The starting design was an 85-residue helical minibinder that lay across the strands and loops of its target, a predicted SPP1 family phage head-tail adaptor from Oxalobacteraceae. The target sequence may represent just one domain of that protein.

Target: MTMNHRFTLLQPNTARDAAGQRERGFELVGERWGDVLFQTGAETMRANTEVVIKRCSIRANYDPAVNESWRARYLGVEYEIKSAVPDSKDRRKMFLVCESVK

Starting design: SESVELTQMGAEYLRNLAQYAREESKSKEEAFDLIVRHMRKVPDVFGGEEGLRRVVEVLRRLLRRSRSLDEFIERVSRLAERALQ

Modelled complex:
């Protein structure tokens, strides 16, 4: 496992506007290396609709700050992180289970 | 032992959930609940609602057959590993 795919992490904005409300959207955290596995078959099942949902898992170095409120970006597609759990085979790693945003 | 069809992604996820549940739970029942809660966030990873229902039913049968948390986790882990081979 060489973890030779680049992806980007985004976190919810923490800045506030002039009214004191938290800004919407996401801010860039940085790039990470990982292994990306796309779910086979799911893209085929959705090819008959106007919306294509991609699903992947990203295996990356463990980062305890990363959670389900964050997003990932890979090859121009932004993903919701639906689950972030440690890699059972190597606790220095974690898996991000992801679904594309529309 | 029980069997169910899992994709590579689904099997990897279930394997990771099993170990995570072992660390976070005090009982086999708590571990089962934790695993199912996470799976329900991504039903399409397990074949949609119907596929998810089938996998959860297999896990429930493993729960009933297990005498302890460790035994339940071992059975779930073996299910996932079989699918990855």
């Amino acid at each position: 496992m060489t973890m030779n795919h680049r992806f980007t992490l985004l976190q919810p904005n923490t800045a506030r506007d002039a009214a004191g409300q938290r800004e919407r959207g996401f801010e860039l955290v940085g790039e990470r290396w990982g292994d990306v596995l796309f779910q086979t078959g799911a893209e085929t099942m959705r090819a008959n609709t106007e919306v294509v949902i991609k699903r992947c898992s990203i295996r990356a170095n463990y980062d305890p700050a990363v959670n389900e409120s964050w997003r990932a970006r890979y090859l121009g597609v932004e993903y919701e992180i639906k689950s972030a759990v440690p890699d059972s085979k190597d606790r220095r790693k974690m898996f991000l289970v992801c679904e594309s945003v529309k | 032992s029980e069997s169910v069809e899992l994709t590579q992604m689904g099997a990897e996820y279930l394997r990771n959930l099993a170990q995570y549940a072992r660390e976070e739970s005090k009982s086999k029942e708590e571990a089962f609940d934790l695993i199912v809660r996470h799976m329900r966030k991504v039903p399409d990873v397990f074949g949609g609602e119907e596929g998810l229902r089938r996998v959860v039913e297999v896990l429930r049968r493993l729960l009933r057959r297990s005498r302890s948390l460790d035994e339940f986790i071992e059975r779930v882990s073996r299910l996932a590993e079989r699918a990855l081979q």

The binder's first helix supplied most of the contacts. Its Met9 rested on the target around Gln39 and Arg55, its Tyr13 and Asn16 hydrogen-bonded to target Ser83 and Ser88, and its Glu23 formed a salt bridge with target Arg91. From the second helix, binder Lys41 paired with target Glu68, and the loop that followed brought binder Val42, Asp44 and Val45 against target Lys82, Arg55 and Gln39.

All structures and binding changes described here were computed, and none was confirmed by measurement. Each mutant was made from the best design so far and compared with it, and its replacements were kept only if it did better.

The first mutant carried H38K, in the binder's second helix, where His38 had only grazed target Glu68 and Ser83. The predicted consequence was strengthened binding. Lys38 formed a salt bridge with Glu68, and binder Glu12 settled against target Phe95. Lysine is longer than histidine and more reliably positive, which probably suited the acidic partner. H38K was carried forward.

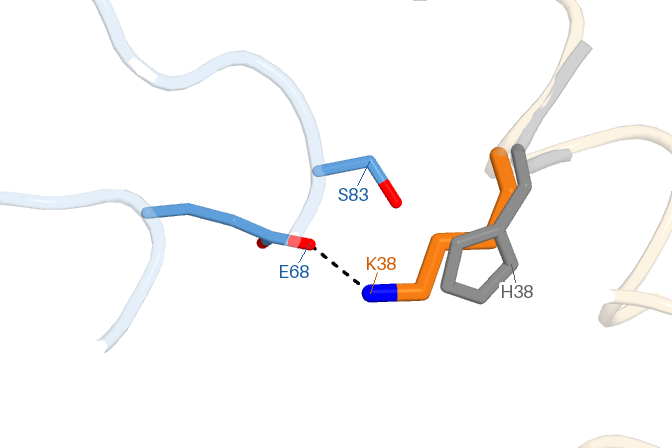
H38K beside target Glu68 and Ser83, with the old side chain gray, the new one orange and target residues blue. Only one of the repeated predictions is pictured each time, with dashes for its possible hydrogen bonds; some don't hold up in repeat predictions, and the text doesn't count them.

V45Y replaced a loop valine whose backbone had hydrogen-bonded to target Gln39. With it, the binder was predicted to hold the target less firmly. Tyr45 lay against target Arg55 and Val97 and hydrogen-bonded to the backbone of Cys56 and Cys98, but the Gln39 bond disappeared and binder Gln8 left target Leu37. Accommodating the ring may have cost more than its new contacts returned.

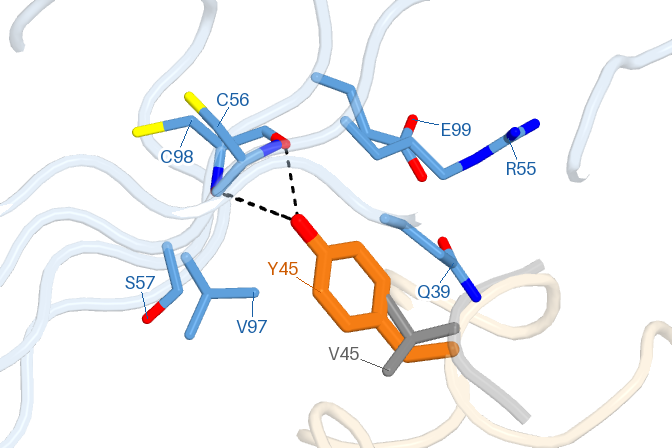
V45Y with target Gln39, Arg55, Cys56, Val97 and Cys98.

The next mutant combined L17Q and D44L. Binder Leu17 had brushed target Val85, while Asp44 had a salt bridge to target Arg55 and a backbone hydrogen bond to Gln39, and sat near the like-charged Glu99. Predicted binding dropped sharply, and the binder could not be placed reliably. Losing the salt bridge or making position 17 polar could each have contributed.

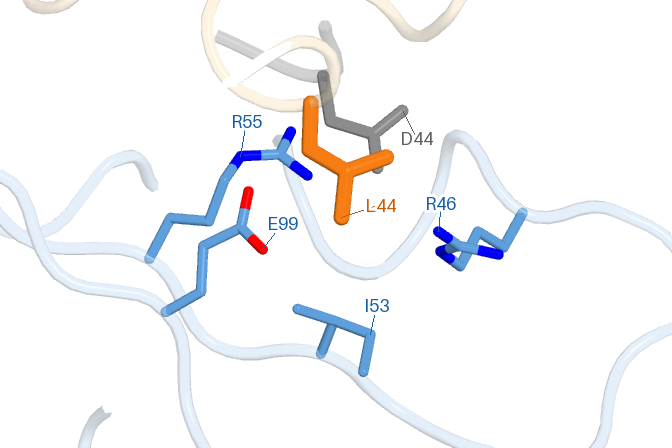
D44L with target Arg55 and Glu99.

Q8E, E12G, N16K and D44E came together. Binder Gln8 had touched target Leu37, Glu12 had contacted Ser57 and Phe95, Asn16 had hydrogen-bonded to Ser88, and Asp44 had paired with Arg55. The computed consequence was greatly weakened binding, with no dependable complex. Glycine tends to destabilize helices and lysine cannot reproduce asparagine's hydrogen bonding, but the effects could not be separated.

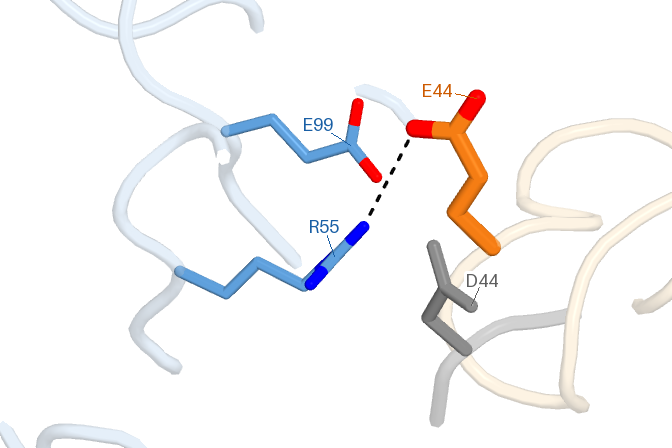
D44E with target Arg55 and Glu99.

L17H and D44T again changed the binder's leucine near target Val85 and its aspartate paired with Arg55. With these, the modelled binder held the target far less firmly. His17 lay against Val85, and Thr44 touched Arg55 without a salt bridge. Binder Tyr13 also lost its hydrogen bond to target Ser83, and Val45 its bond to Gln39. The added contact with Val85 apparently could not make up for these polar losses.

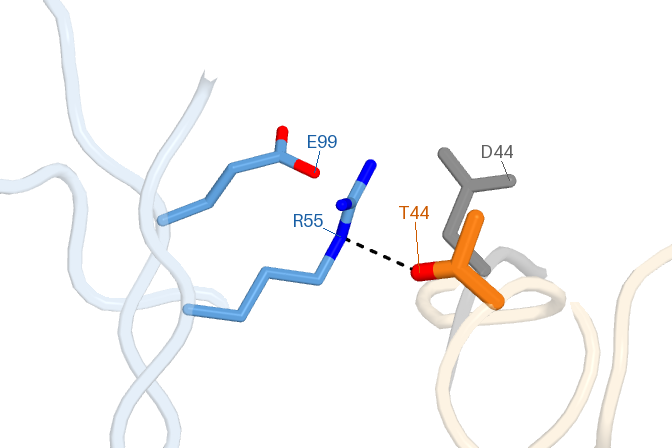
D44T with target Arg55 and Glu99.

M9E and Y20L both lay in the first helix, where Met9 had rested on target Gln39, Cys56 and Ser57, and Tyr20 on Val85. Given this pair, predicted binding rose. Glu9 stayed against Gln39 and formed a salt bridge with target Arg55, Leu20 met Pro86, and binder Val42 reached Val97. Some contacts went, including the bridge from binder Lys41 to target Glu68. Either the new charge pair or the nonpolar packing might explain the gain. Both replacements were carried forward.

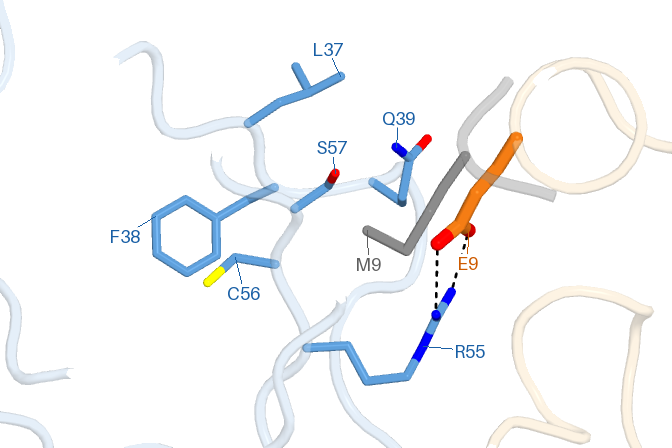
M9E with target Gln39, Arg55, Cys56 and Ser57.

Another mutant carried E9F, E12D, L17I and V45I. Binder Glu9 had paired with target Arg55, while the others made only light contact: Glu12 with Phe95, Leu17 with Val85, and Val45 with Arg55 and Val97. The predicted consequence was weakened binding. Phe9 covered target Gln39, Cys56 and Ser57, Asp12 and Ile17 had no lasting partners, and Ile45 remained marginal. The salt bridges from binder positions 9 and 38 gave way to bridges from 41 and 44, so the contacts offered no simple explanation.

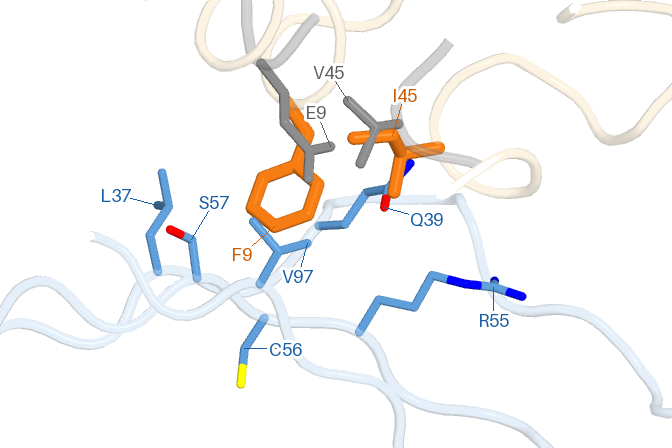
E9F and V45I with target Gln39, Arg55, Cys56, Ser57 and Val97.

R15Y, N16S, L34A and V45A were tried together. Binder Arg15 had lain against the like-charged target Lys89, Asn16 had bonded to Ser88 and touched Phe95, Leu34 had stayed off the target, and Val45 had skimmed it. With these, the binder was expected to hold the target much less firmly, and no convincing arrangement emerged. The shorter side chains may have removed support both at the interface and within the binder.

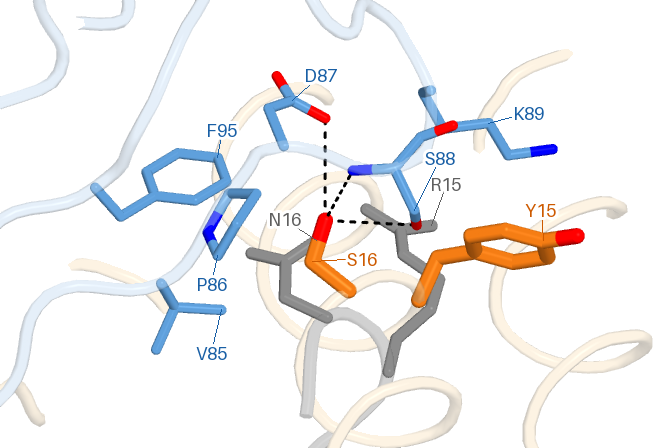
N16S and R15Y with target Ser88, Lys89 and Phe95.

N16S and V45A were then made on their own, again altering the binder's partner for target Ser88 and its valine near Arg55 and Val97. Computed binding fell steeply, leaving the binder's position uncertain. The replacements at 15 and 34 were therefore not needed for a large loss. Serine may be too short to make asparagine's hydrogen bonds, though V45A could also have been responsible.

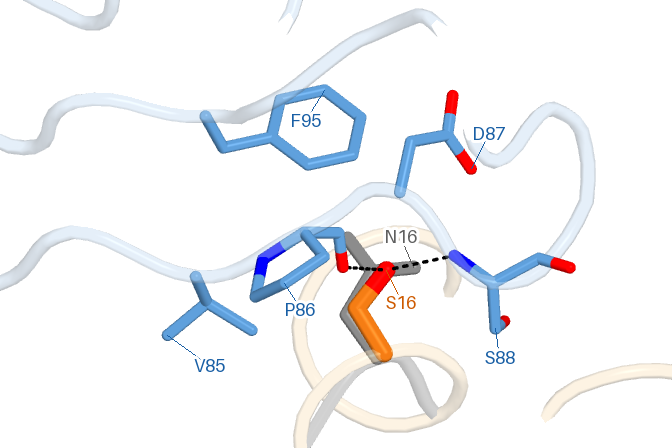
N16S with target Asp87, Ser88 and Phe95.

L17R and K38I replaced the binder's leucine beside target Val85 and its lysine paired with Glu68. The predicted consequence was severely weakened binding, without a trustworthy complex. Isoleucine cannot form that salt bridge, and arginine put a charge beside a nonpolar residue; either may have mattered.

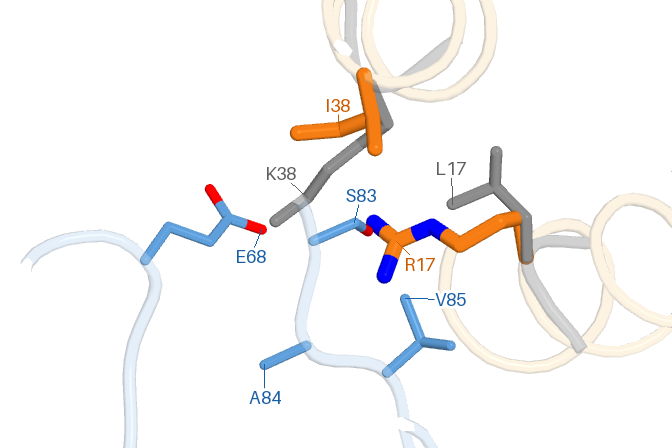
L17R and K38I, laid onto the earlier design's pose, with target Glu68 and Val85.

E9D shortened the binder glutamate that had touched target Gln39 and paired with Arg55. With this single replacement, the modelled binder held the target far less firmly and found no well-defined position. The charge was unchanged, so the likelier causes were aspartate's shorter reach and its poorer fit in a helix.

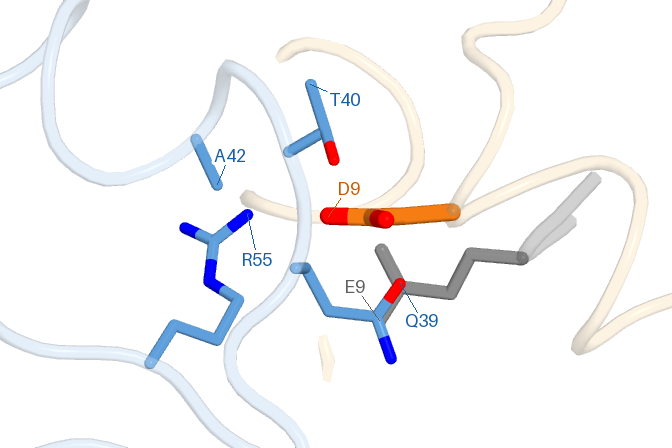
E9D with target Gln39 and Arg55.

N16V replaced only the binder asparagine that had hydrogen-bonded to both the side chain and backbone of target Ser88 and touched Phe95. Predicted binding dropped sharply, and no reliable complex formed in the model. Valine's side chain cannot hydrogen-bond, which suggested that the asparagine's amide anchored the helix to this target loop.

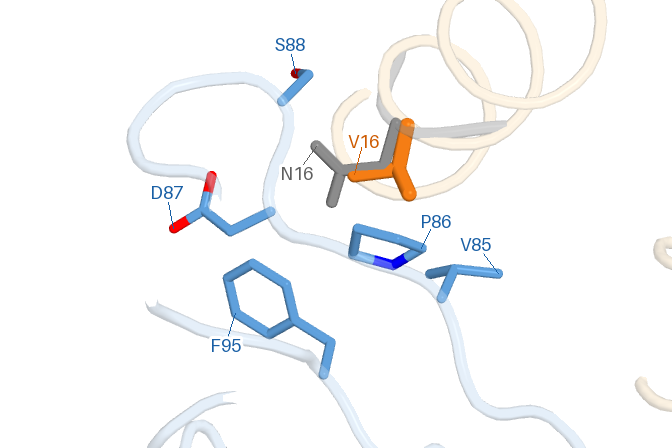
N16V, laid onto the earlier design's pose, with target Ser88 and Phe95.

V45E changed the binder valine that had lightly touched target Arg55 and Val97. The computed consequence was greatly weakened binding, with the binder's placement unresolved. A nearby arginine was evidently not enough to make an acid welcome. Since tyrosine had also done worse here, a compact nonpolar residue may have been needed to hold the loop's shape.

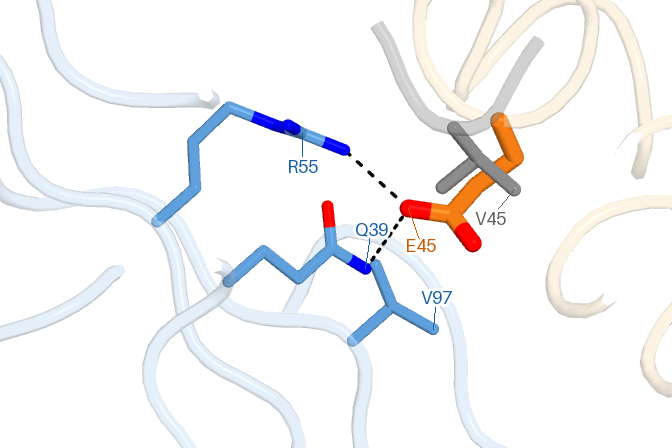
V45E with target Gln39, Arg55 and Val97.

The next mutant carried E9R, N16V, K41R and D44F. Binder Glu9 and Asp44 had contacted target Arg55, Asn16 had bonded to Ser88, and Lys41 had grazed Lys82. With these, the binder was predicted to hold the target much less firmly, and it had no credible docked position. N16V had done as much alone, so little could be learned about the others.

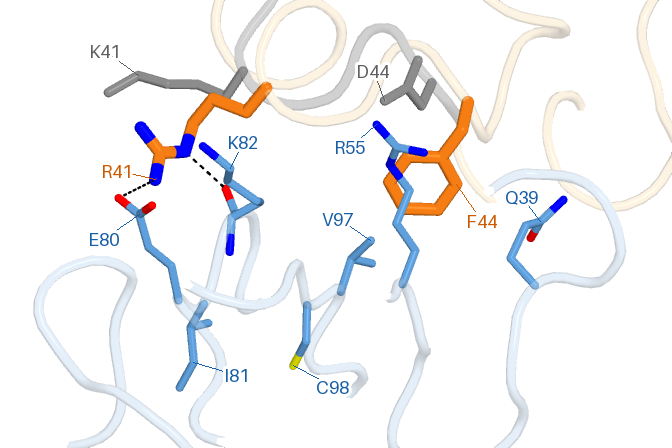
D44F and K41R with target Arg55, Lys82 and Val97.

Y13A, R15E, K38A and V42Q were combined. Binder Tyr13 had hydrogen-bonded to target Ser83 and covered Val85 and Val97, Arg15 had adjoined Lys89, Lys38 had paired with Glu68, and Val42 had rested on Lys82 and Val97. Modelled binding fell steeply, and the complex could not be defined. Removing the tyrosine ring was a plausible cause, but too much changed to single it out.

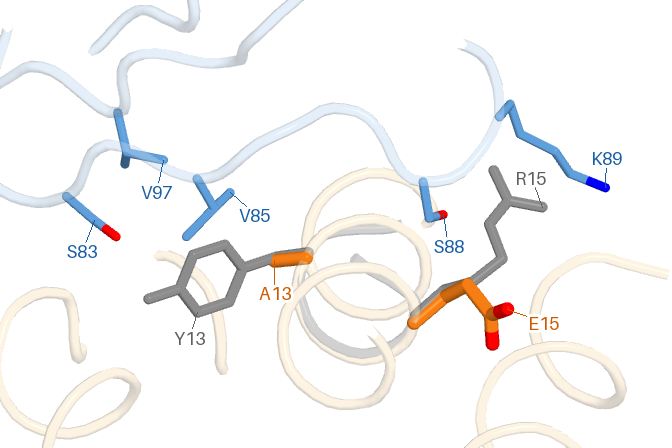
Y13A and R15E, laid onto the earlier design's pose, with target Ser83, Val85, Lys89 and Val97.

R15E, L17I, K38Y and D44Y replaced the binder residues next to target Lys89, Val85, Glu68 and Arg55, respectively. The predicted consequence was roughly preserved binding. Glu15 grazed target Ser88, Ile17 grazed Val85, Tyr38 lay on Val85 and Tyr44 on Arg55. Binder Glu9 lost its salt bridge, while Lys41 took over the pairing with target Glu68, perhaps compensating for the loss of Lys38. With no clear gain, these replacements were not kept.

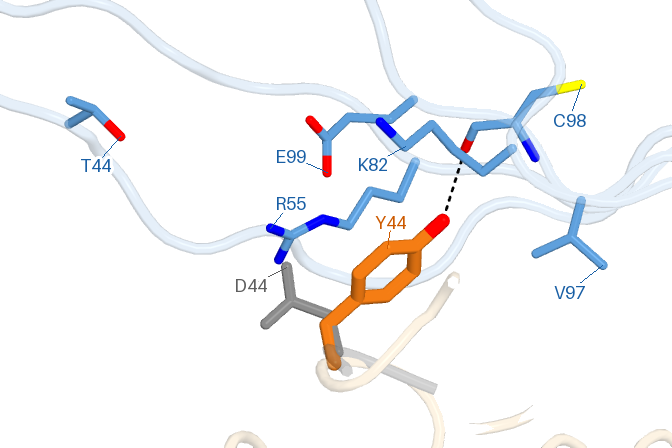
D44Y with target Arg55, Lys82, Val97 and Glu99.

E9K and L20M changed the binder's glutamate paired with target Arg55 and its leucine on Pro86. With them, the binder was expected to hold the target far less firmly, and no reliable pose was found. Repulsion between Lys9 and Arg55 was a reasonable suspect, although the methionine's effect was not isolated.

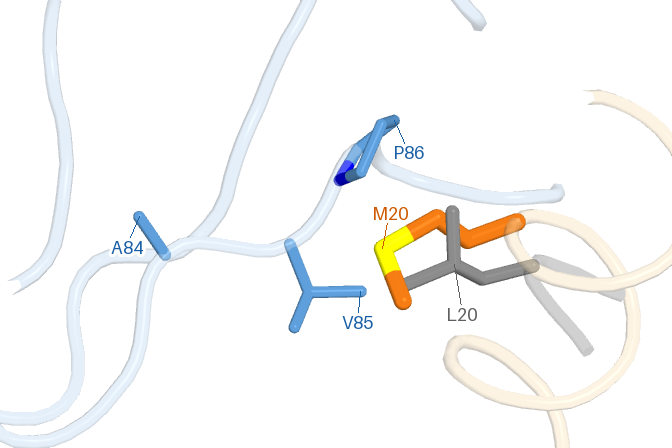
L20M with target Ala84, Val85 and Pro86.

E9S, L20Y, E23K and D44S followed. Binder Glu9 and Glu23 had formed salt bridges with target Arg55 and Arg91, Leu20 had touched Pro86, and Asp44 had touched Arg55. Given these, predicted binding dropped sharply. Tyr20 and Ser44 kept those contacts, but Ser9 fell out of contact and Lys23 hardly reached Arg91. Taking acids away from both target arginines probably contributed.

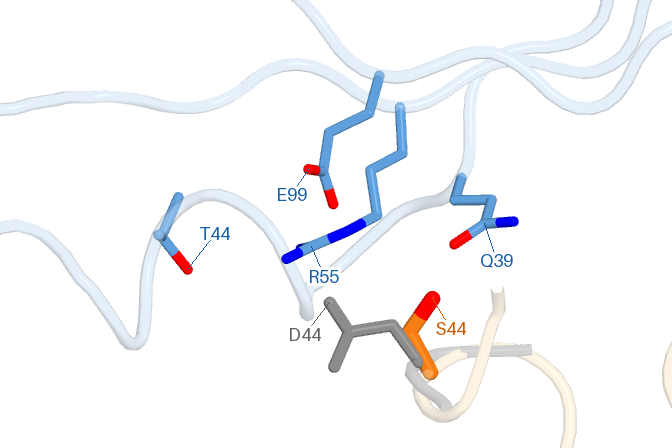
D44S with target Gln39, Arg55 and Glu99.

E24K, D44W, G48S and L62K made up another mutant. Only binder Asp44 had been in steady contact, lying on target Arg55 and close to the like-charged Glu99. The computed consequence was strengthened binding. Trp44 spread across target Gln39, Arg55, Lys82, Val97 and Glu99, while Lys24, Ser48 and Lys62 stayed clear of the target. Binder Asn16 gained contact with target Asp87, and Glu9 lost both Gln39 and Arg55. The broad indole ring, which can lie along the nonpolar stems of charged side chains, was the likeliest source of the gain, though it was never tested alone. All four replacements were kept.

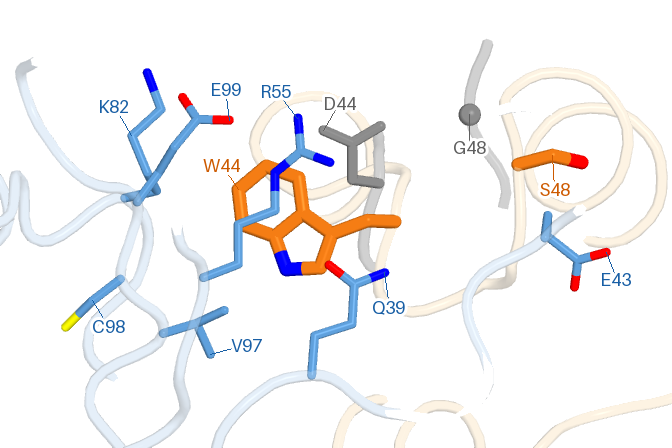
D44W and G48S with target Gln39, Arg55, Lys82, Val97 and Glu99.

That mutant was the best design overall. It carried M9E, Y20L, E24K, H38K, D44W, G48S and L62K, had a confidently modelled interface, and was predicted to bind far better than the start.

Final design: SESVELTQEGAEYLRNLAQLAREKSKSKEEAFDLIVRKMRKVPWVFGSEEGLRRVVEVLRRKLRRSRSLDEFIERVSRLAERALQ

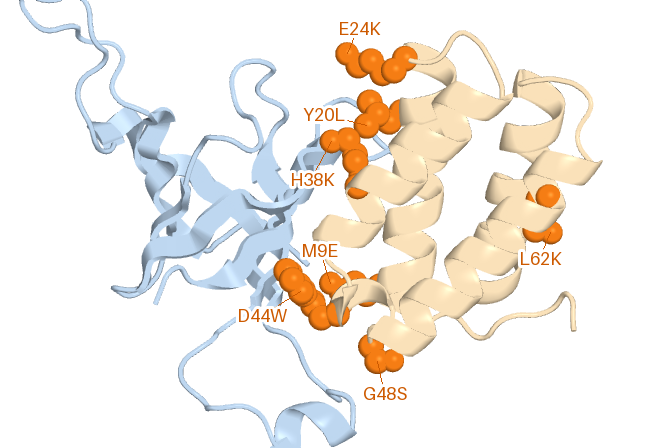
The final complex, with the target pale blue, the binder pale orange and side chains that differ from the start as orange spheres.

For this target, the predictions favored a helix carrying asparagine at binder position 16 to hydrogen-bond with target Ser88, tyrosine at 13 to meet Ser83, Val85 and Val97, and glutamate at 23 to pair with Arg91. Lysine at binder position 38 suited target Glu68. In the binder's loop, they favored valine at 42 against target Lys82 and Val97, and tryptophan at 44 over the patch around Arg55. Single replacements supported the choices at 16 and 38, while the others rested on contacts and combined changes.

The predictions argued against valine at binder position 16, tyrosine or glutamate in place of Val45, and aspartate in place of Glu9, although Glu9's salt bridge was absent from the final model. Polar residues at 17 and positive ones at 9 also appeared only in mutants predicted to bind far worse, but always alongside other replacements, so they are best avoided provisionally.